The target is an ArsR family transcriptional regulator from Micrococcaceae. The site combines its N-terminal tail, a helical surface with both hydrophobic and charged side chains, and a neighbouring strand.

Target sequence: MNGPTDAVREQLIFAALSDTTRRRMLKLLGENASSASRLSSPLGISRQAVAKHLLILVDAGLARRRRNGREIVFELVAHGLDTATTYIKSLEPVMGD

Starting nanobody (VHH) sequence: DVQLVESGGGLVQAGGSLRLSCAASGFTLGDYIMYWGRQAPGKGREWVSGIYSLLNFTYYADSVKGRFTISRDNAKNTLYLQMNNLKPEDTALYYCARYDADIGGLGYWGQGTQVTVSS

Co-folded model of the target and the binder:
Amino acid sequence: MNGPTDAVREQLIFAALSDTTRRRMLKLLGENASSASRLSSPLGISRQAVAKHLLILVDAGLARRRRNGREIVFELVAHGLDTATTYIKSLEPVMGD
Amino acid sequence: DVQLVESGGGLVQAGGSLRLSCAASGFTLGDYIMYWGRQAPGKGREWVSGIYSLLNFTYYADSVKGRFTISRDNAKNTLYLQMNNLKPEDTALYYCARYDADIGGLGYWGQGTQVTVSS
């Protein structure tokens, strides 16, 4: 299950990060887990637009749903960006000690 | 109930074309990452193509680039794979699948449709 899924995941992470709203959303989620309703105001977009952005973050492995009582909240996935950081680091020249 | 039903397979001569269909029910196909995979006899599963409508992007395995095209029809909730210039090595059971982020993998698969390419 690793071939196309790994390549797809890398592409999804970079596509997710390419949008300003999703980058702001990631920062907000890094501070606290939150719901689509609560993210709407600070992001200045509709709840429907927030929900679509959250789906993209979830599918990229950067966020996940968690039930909190009767509410669904989203939180960052630990190490979700590792594939992207590894790729970015591989592009830099190796520096000697 | 999530269901995926593949159709459109068959026997075709090398150089020919087929269009596979995957009828989805129990979910909105356009909200998910969708894949076509295939499995030849005695071999492991190989990913062929995928589509993610929320980001408007598609991808293809190198072995099929330029010959296969993935698409979907939202009104029919159906995924397609147009296969052109078919080769004997394309012979396989073709599956559509839905990505499930909650399990980090493919949670739902269809039964598959057989494609056999004769030389």

All structures and outcomes here are computed, and none of these binders has been made or measured. Numbering is sequential along each chain and follows no antibody scheme.

The starting binder leans on CDR2. Its Tyr52 hydrogen-bonds to target Asp59, while its Leu54, Leu55, Phe57 and Tyr59 cover a patch including target Val8, Leu12, Ala15, Leu55 and Ile56. In CDR3, Asp102 forms a salt bridge with target Arg65. This is the first working design, and each variant mutates the working design of the moment.

Mutating tyrosine 35 to phenylalanine and tyrosine 59 to histidine makes predicted affinity fall sharply. Binder Tyr59 originally rests on target Val8, whereas Tyr35 has no stable partner. The variant cannot be placed reliably, so its contacts are unknown.

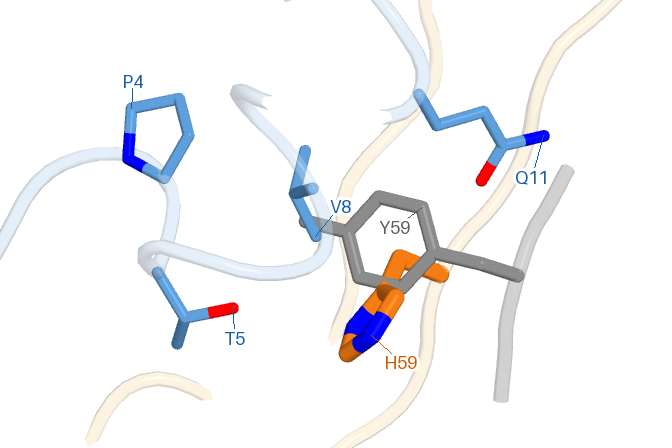
Tyrosine 59 to histidine near target Val8 and Gln11, with the old side chain gray, the new one orange and target residues blue. The close-ups each come from a single predicted structure, whose polar contacts are dashed; the text follows the consensus of the predictions, so the two can differ.

With tyrosine 35 to serine and tyrosine 59 to asparagine, the modelled interaction gets much weaker. No dependable complex emerges. Small polar groups may be poor substitutes for these rings, but the two effects cannot be separated.

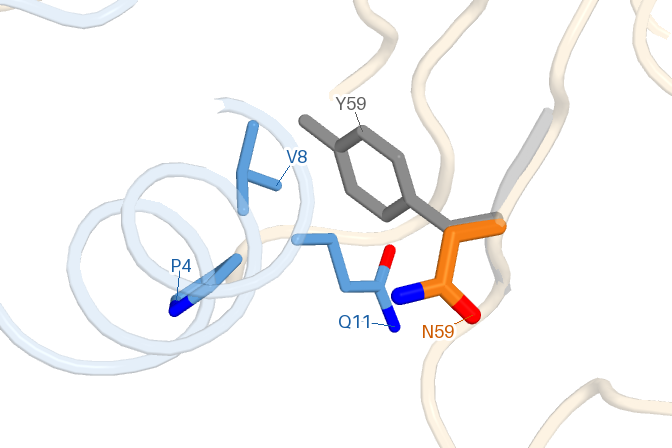
Tyrosine 59 to asparagine, overlaid on the earlier pose, near target Val8 and Gln11.

Combining tyrosine 35 to phenylalanine, leucine 54 to tryptophan and tyrosine 99 to phenylalanine sends computed binding far down. Binder Leu54 fits against target Leu55 and Ile56, where tryptophan may be too bulky, though the uncertain structure cannot confirm this.

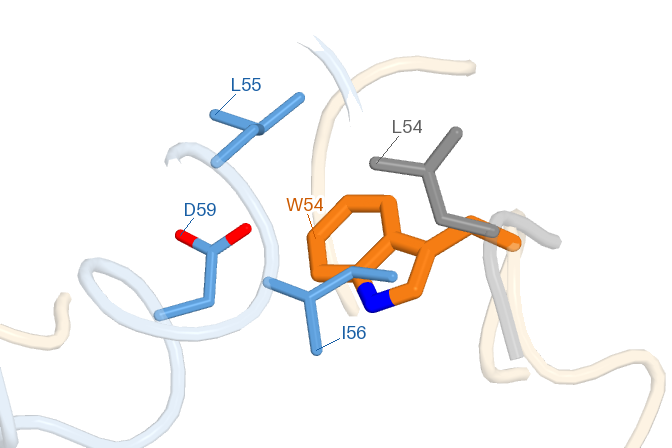
Leucine 54 to tryptophan beside target Leu55, Ile56 and Asp59.

Changing tyrosine 59 to phenylalanine and glycine 104 to aspartate raises predicted affinity. Binder Phe59 still covers target Val8 without the hydroxyl. Where glycine had no steady partner, Asp104 forms a salt bridge with target Arg9, a plausible but unisolated source of the gain. Both mutations enter the working design.

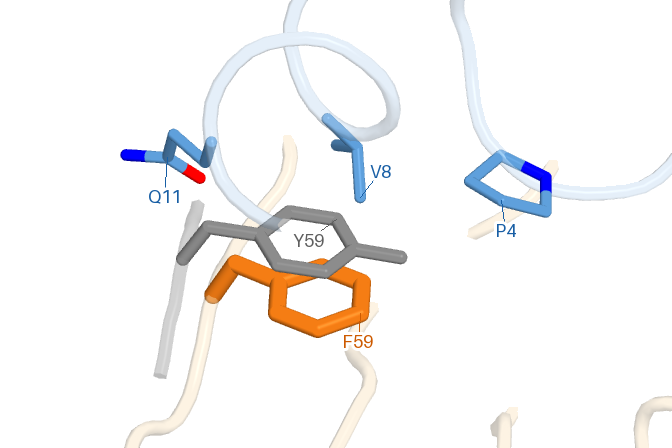
Tyrosine 59 to phenylalanine beside target Pro4, Val8 and Gln11.

After tyrosine 35 to phenylalanine, tyrosine 99 to asparagine and aspartate 104 to tyrosine, the modelled interface deteriorates. Target Arg9 loses both its salt bridge and a hydrogen bond from binder Tyr99. Extra packing by binder Phe35 and Trp47 around the target's tail apparently cannot compensate.

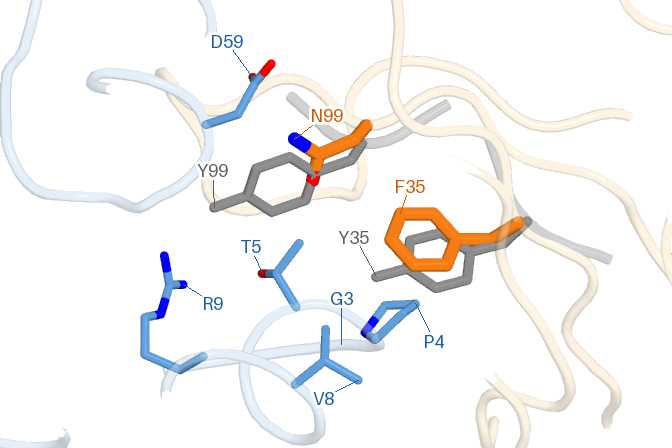
Tyrosine 35 to phenylalanine and tyrosine 99 to asparagine near target Pro4, Thr5 and Arg9.

Aspartate 31 to leucine, phenylalanine 57 to leucine and glycine 105 to alanine together increase predicted affinity, despite removing binder Asp31's salt bridge to target Lys52. Binder Leu57 keeps target Gln11 but releases Leu12, and binder Phe59 now reaches both, perhaps because its neighbour is smaller. Binder Ala105 grazes the tail, and Tyr99 gains target Gly3. This becomes the working design.

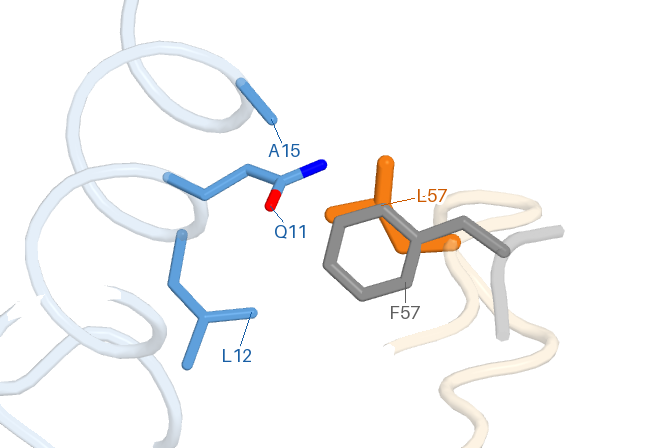
Phenylalanine 57 to leucine beside target Gln11, Leu12 and Ala15.

Pairing leucine 57 to serine with phenylalanine 59 to methionine greatly weakens the modelled interaction. The original pair covers target Val8, Gln11 and Leu12. Shrinking one and removing the other's ring may leave too little packing surface, but there is no trustworthy pose to check.

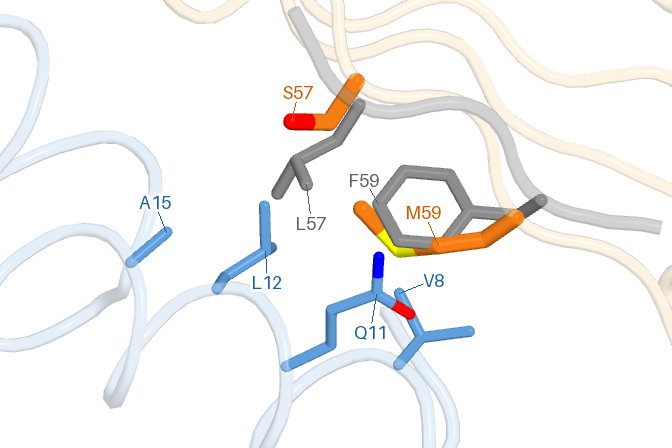
Leucine 57 to serine and phenylalanine 59 to methionine near target Val8, Gln11 and Leu12.

With leucine 55 to methionine and tyrosine 99 to methionine, computed binding drops steeply, and the binder's placement is unresolved. Its Leu55 normally contacts target Ala15 and Ile56. Its Tyr99 lies on target Gly3 and Pro4 and hydrogen-bonds to Arg9, a dual role methionine is unlikely to fill.

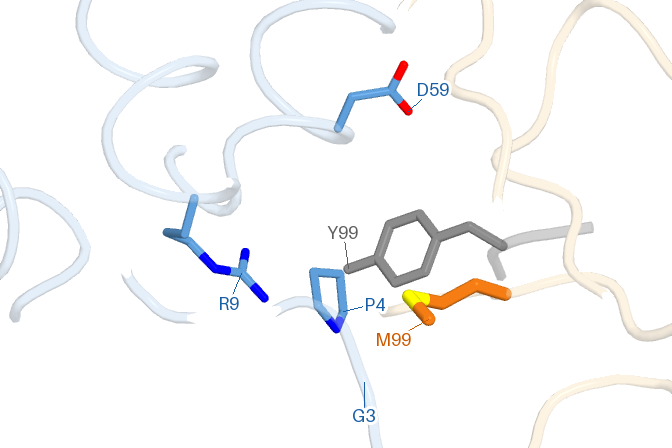
Tyrosine 99 to methionine near target Gly3, Pro4 and Arg9.

Mutating tyrosine 52 to serine and aspartate 104 to threonine lowers predicted affinity. Serine gives up the ring's packing on target Leu12, Ile56 and Asp59, although binder Ser53 takes over the hydrogen bond to Asp59. Neutral Thr104 loses the salt bridge to target Arg9 and a backbone hydrogen bond to Gly3.

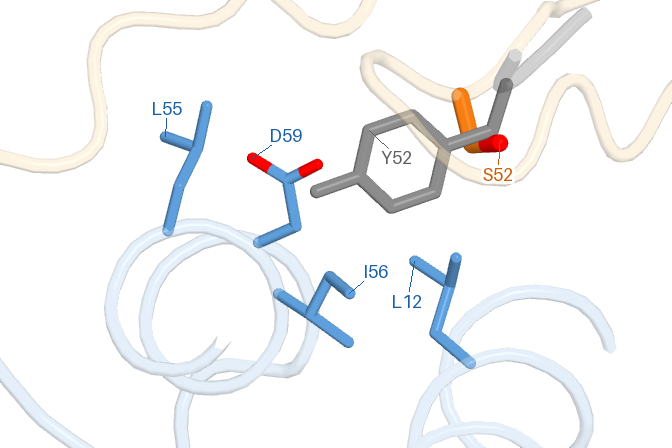
Tyrosine 52 to serine beside target Leu12, Ile56 and Asp59.

With threonine 58 to phenylalanine and leucine 106 to isoleucine, the modelled interface improves. Binder residue 106 trades target Met1 for packing and a backbone hydrogen bond with Asn2, perhaps because beta branching favors an extended backbone. Residue 58 has no stable target contact before or after, so contacts cannot explain any share it has. Elsewhere, binder Leu54 gains target Lys52, while binder Asp104 loses its backbone bond to target Gly3. The working design takes both mutations.

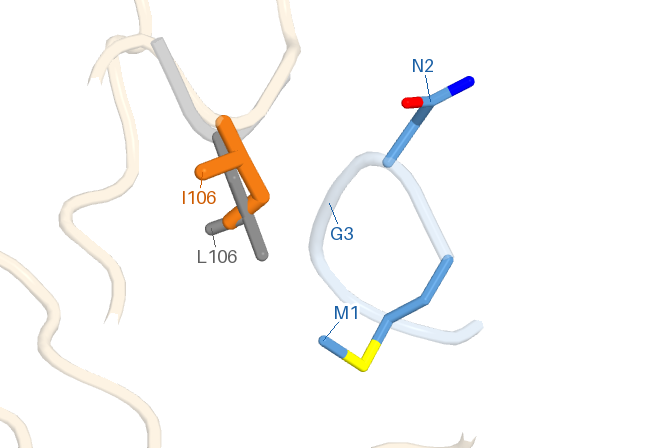
Leucine 106 to isoleucine beside target Met1, Asn2 and Gly3.

Changing tyrosine 35 to alanine and leucine 55 to tyrosine brings a large decrease in predicted affinity, with no credible pose. Tyrosine may crowd the space by target Ala15 and Ile56. Binder Tyr35 only skims the target, but its ring could support the surrounding loops.

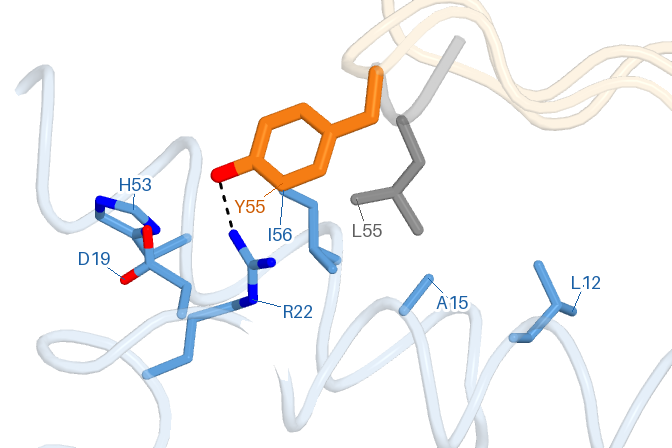
Leucine 55 to tyrosine near target Ala15, Arg22 and Ile56.

Phenylalanine 59 to tyrosine with tyrosine 99 to phenylalanine makes computed binding go down. Binder Tyr59 keeps target Val8 but loses Gln11, and binder Phe99 keeps target Pro4 but loses Gly3. Both rings remain, so hydroxyl placement appears to matter at one position or both.

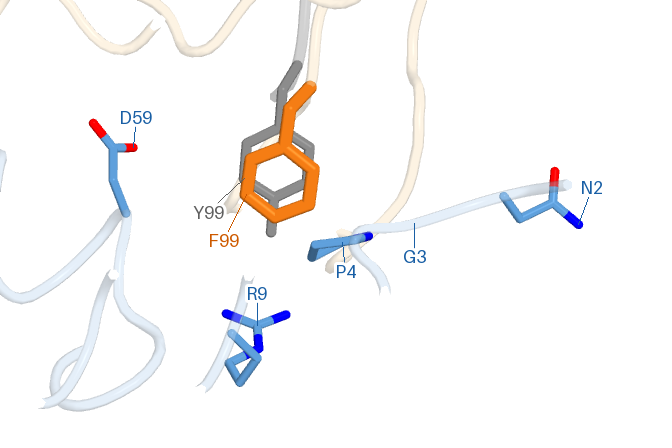
Tyrosine 99 to phenylalanine near target Gly3, Pro4 and Arg9.

When phenylalanine 59 to tyrosine accompanies aspartate 102 to asparagine, the modelled interaction gets far weaker. Asparagine is similar in shape but uncharged, and the salt bridge to target Arg65 dwindles to a faint contact. Binder Tyr59 hardly reaches target Val8, so both mutations may contribute.

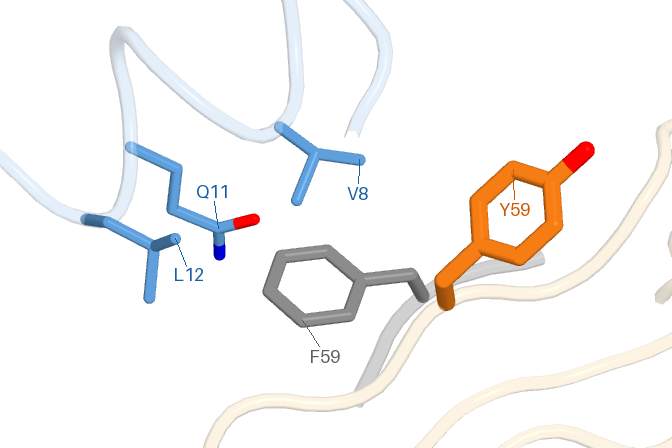
Phenylalanine 59 to tyrosine beside target Val8, Gln11 and Leu12.

On mutating leucine 31 to isoleucine, tyrosine 99 to valine and aspartate 104 to glycine, predicted affinity falls a long way. Binder residue 31 stays marginal beside target Asp59. The likelier causes lie in CDR3, where short Val99 misses target Gly3 and Pro4, and glycine offers target Arg9 no charge.

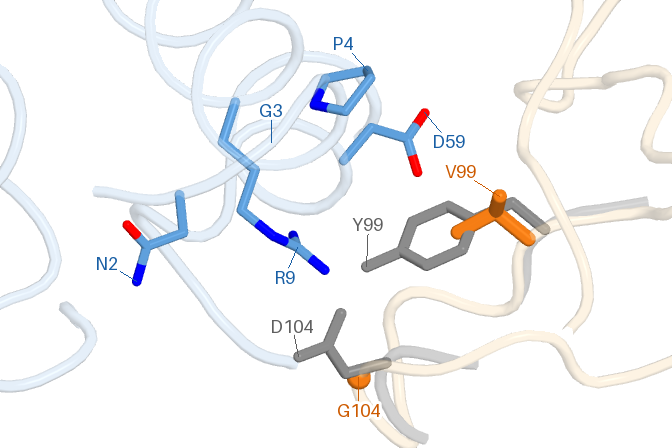
Tyrosine 99 to valine and aspartate 104 to glycine near target Gly3, Pro4 and Arg9.

Leucine 55 to valine plus phenylalanine 59 to methionine decreases predicted affinity. Both keep their target partners, Ala15 and Ile56 for valine and Val8 and Gln11 for methionine. Binder Ala101 loses target Asp59, but other packing appears, so the contacts do not clearly explain the result.

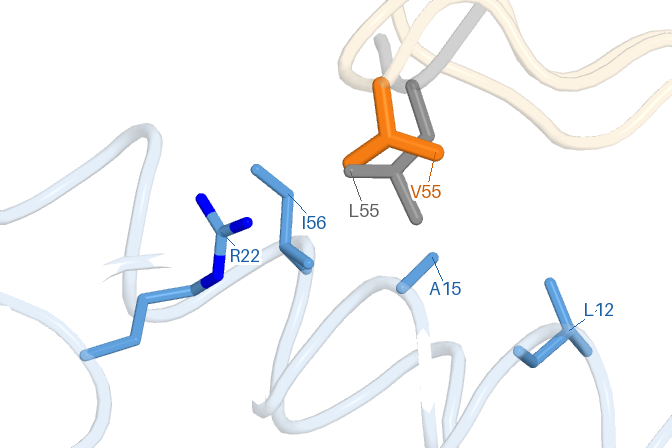
Leucine 55 to valine beside target Leu12, Ala15 and Ile56.

With aspartate 102 to glycine, aspartate 104 to phenylalanine and isoleucine 106 to proline, the modelled interface deteriorates severely. The salt bridges to target Arg65 and Arg9 vanish, although binder Phe104 lies against Arg9. Proline, which has no amide hydrogen, loses the backbone bond to target Asn2.

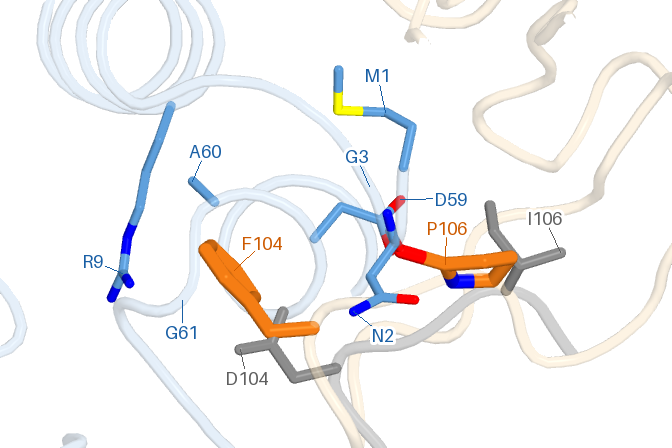
Aspartate 104 to phenylalanine and isoleucine 106 to proline near target Asn2, Gly3 and Arg9.

Reverting phenylalanine 59 to tyrosine, aspartate 104 to glycine and isoleucine 106 to leucine drives computed binding sharply down. The binder loses, respectively, packing on target Gln11, the Arg9 salt bridge and the Asn2 backbone bond. This supports the earlier mutations as a group without ranking them.

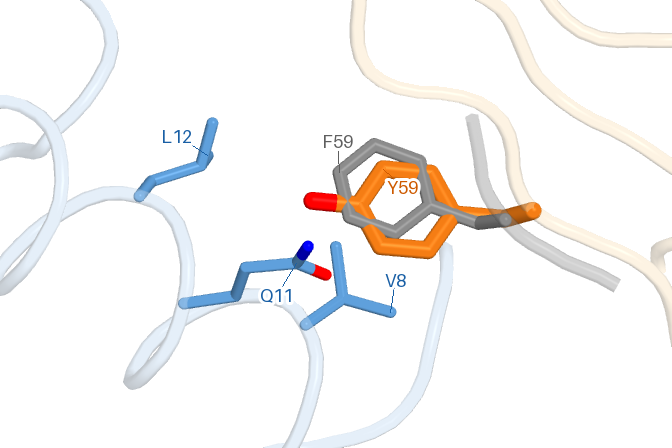
Phenylalanine 59 to tyrosine near target Val8, Gln11 and Leu12.

Leucine 57 to aspartate with tyrosine 99 to tryptophan leaves the modelled interaction much weaker and the pose in doubt. Aspartate puts a charge where leucine packed against target Gln11, and tryptophan may be too large for the space by target Gly3 and Pro4.

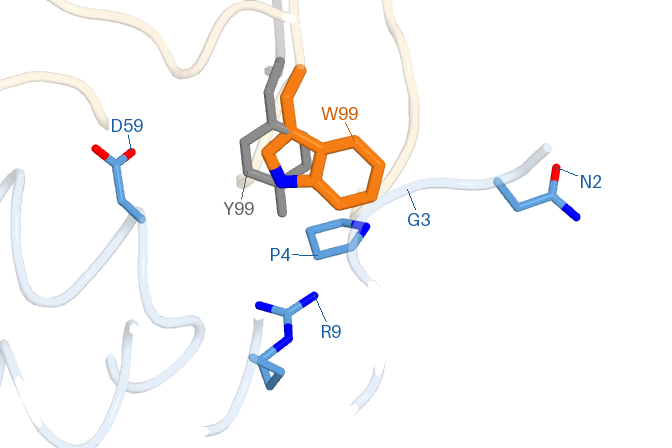
Tyrosine 99 to tryptophan near target Gly3, Pro4 and Arg9.

After isoleucine 33 to valine, tyrosine 99 to leucine and aspartate 102 to asparagine, predicted affinity falls heavily. The shorter binder Val33 only brushes target Leu12, binder Leu99 keeps target Pro4 without Gly3, and neutral Asn102 lets go of target Arg65.

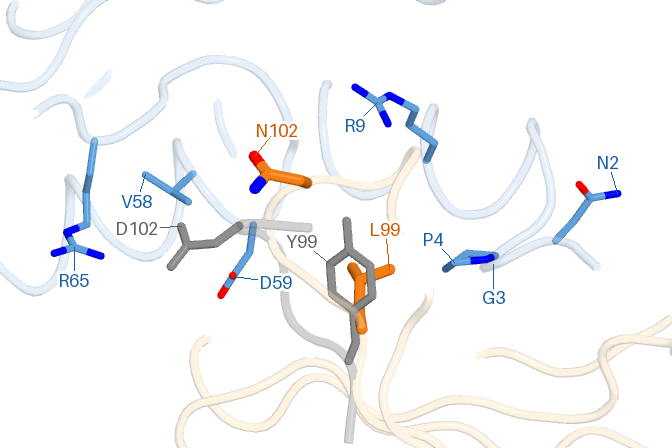
Tyrosine 99 to leucine and aspartate 102 to asparagine near target Gly3, Pro4 and Arg65.

The best design overall is the working design carrying Leu31, Leu57, Phe58, Phe59, Asp104, Ala105 and Ile106. Its predicted affinity is far above that of the start, and its interface is modelled with confidence.

Final sequence: DVQLVESGGGLVQAGGSLRLSCAASGFTLGLYIMYWGRQAPGKGREWVSGIYSLLNLFFYADSVKGRFTISRDNAKNTLYLQMNNLKPEDTALYYCARYDADIDAIGYWGQGTQVTVSS

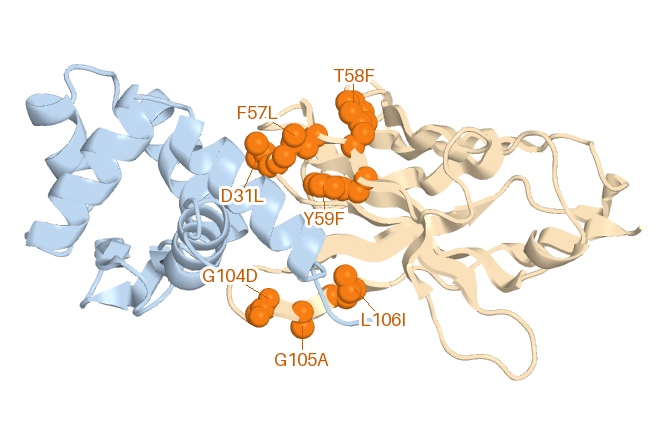
The final complex, with the target pale blue, the binder pale orange and side chains that differ from the start as orange spheres.

The predictions favor a binder that covers the helical patch, pairs with the arginines and holds the tail, although no mutation is tried alone. On the patch, they favor binder Tyr52 packing on target Leu12 and hydrogen-bonding to Asp59, binder leucines 54 and 55 around target Ile56, and binder Leu57 and Phe59 across target Gln11 and Val8. In CDR3, they favor aspartates at 102 and 104, facing target Arg65 and Arg9. Along the tail, they favor binder Tyr99 over target Gly3 and Pro4 and binder Ile106 backbone-bonded to target Asn2, with framework Trp47, Tyr95 and Trp109 around target Met1.

The predictions argue against neutralizing either aspartate, shrinking Tyr52, replacing Leu54, Leu55 or Phe59, or making binder position 57 polar. Every variant that replaces binder Tyr35 or Tyr99 also loses predicted affinity, so both are best kept, even though Tyr35 makes little direct contact.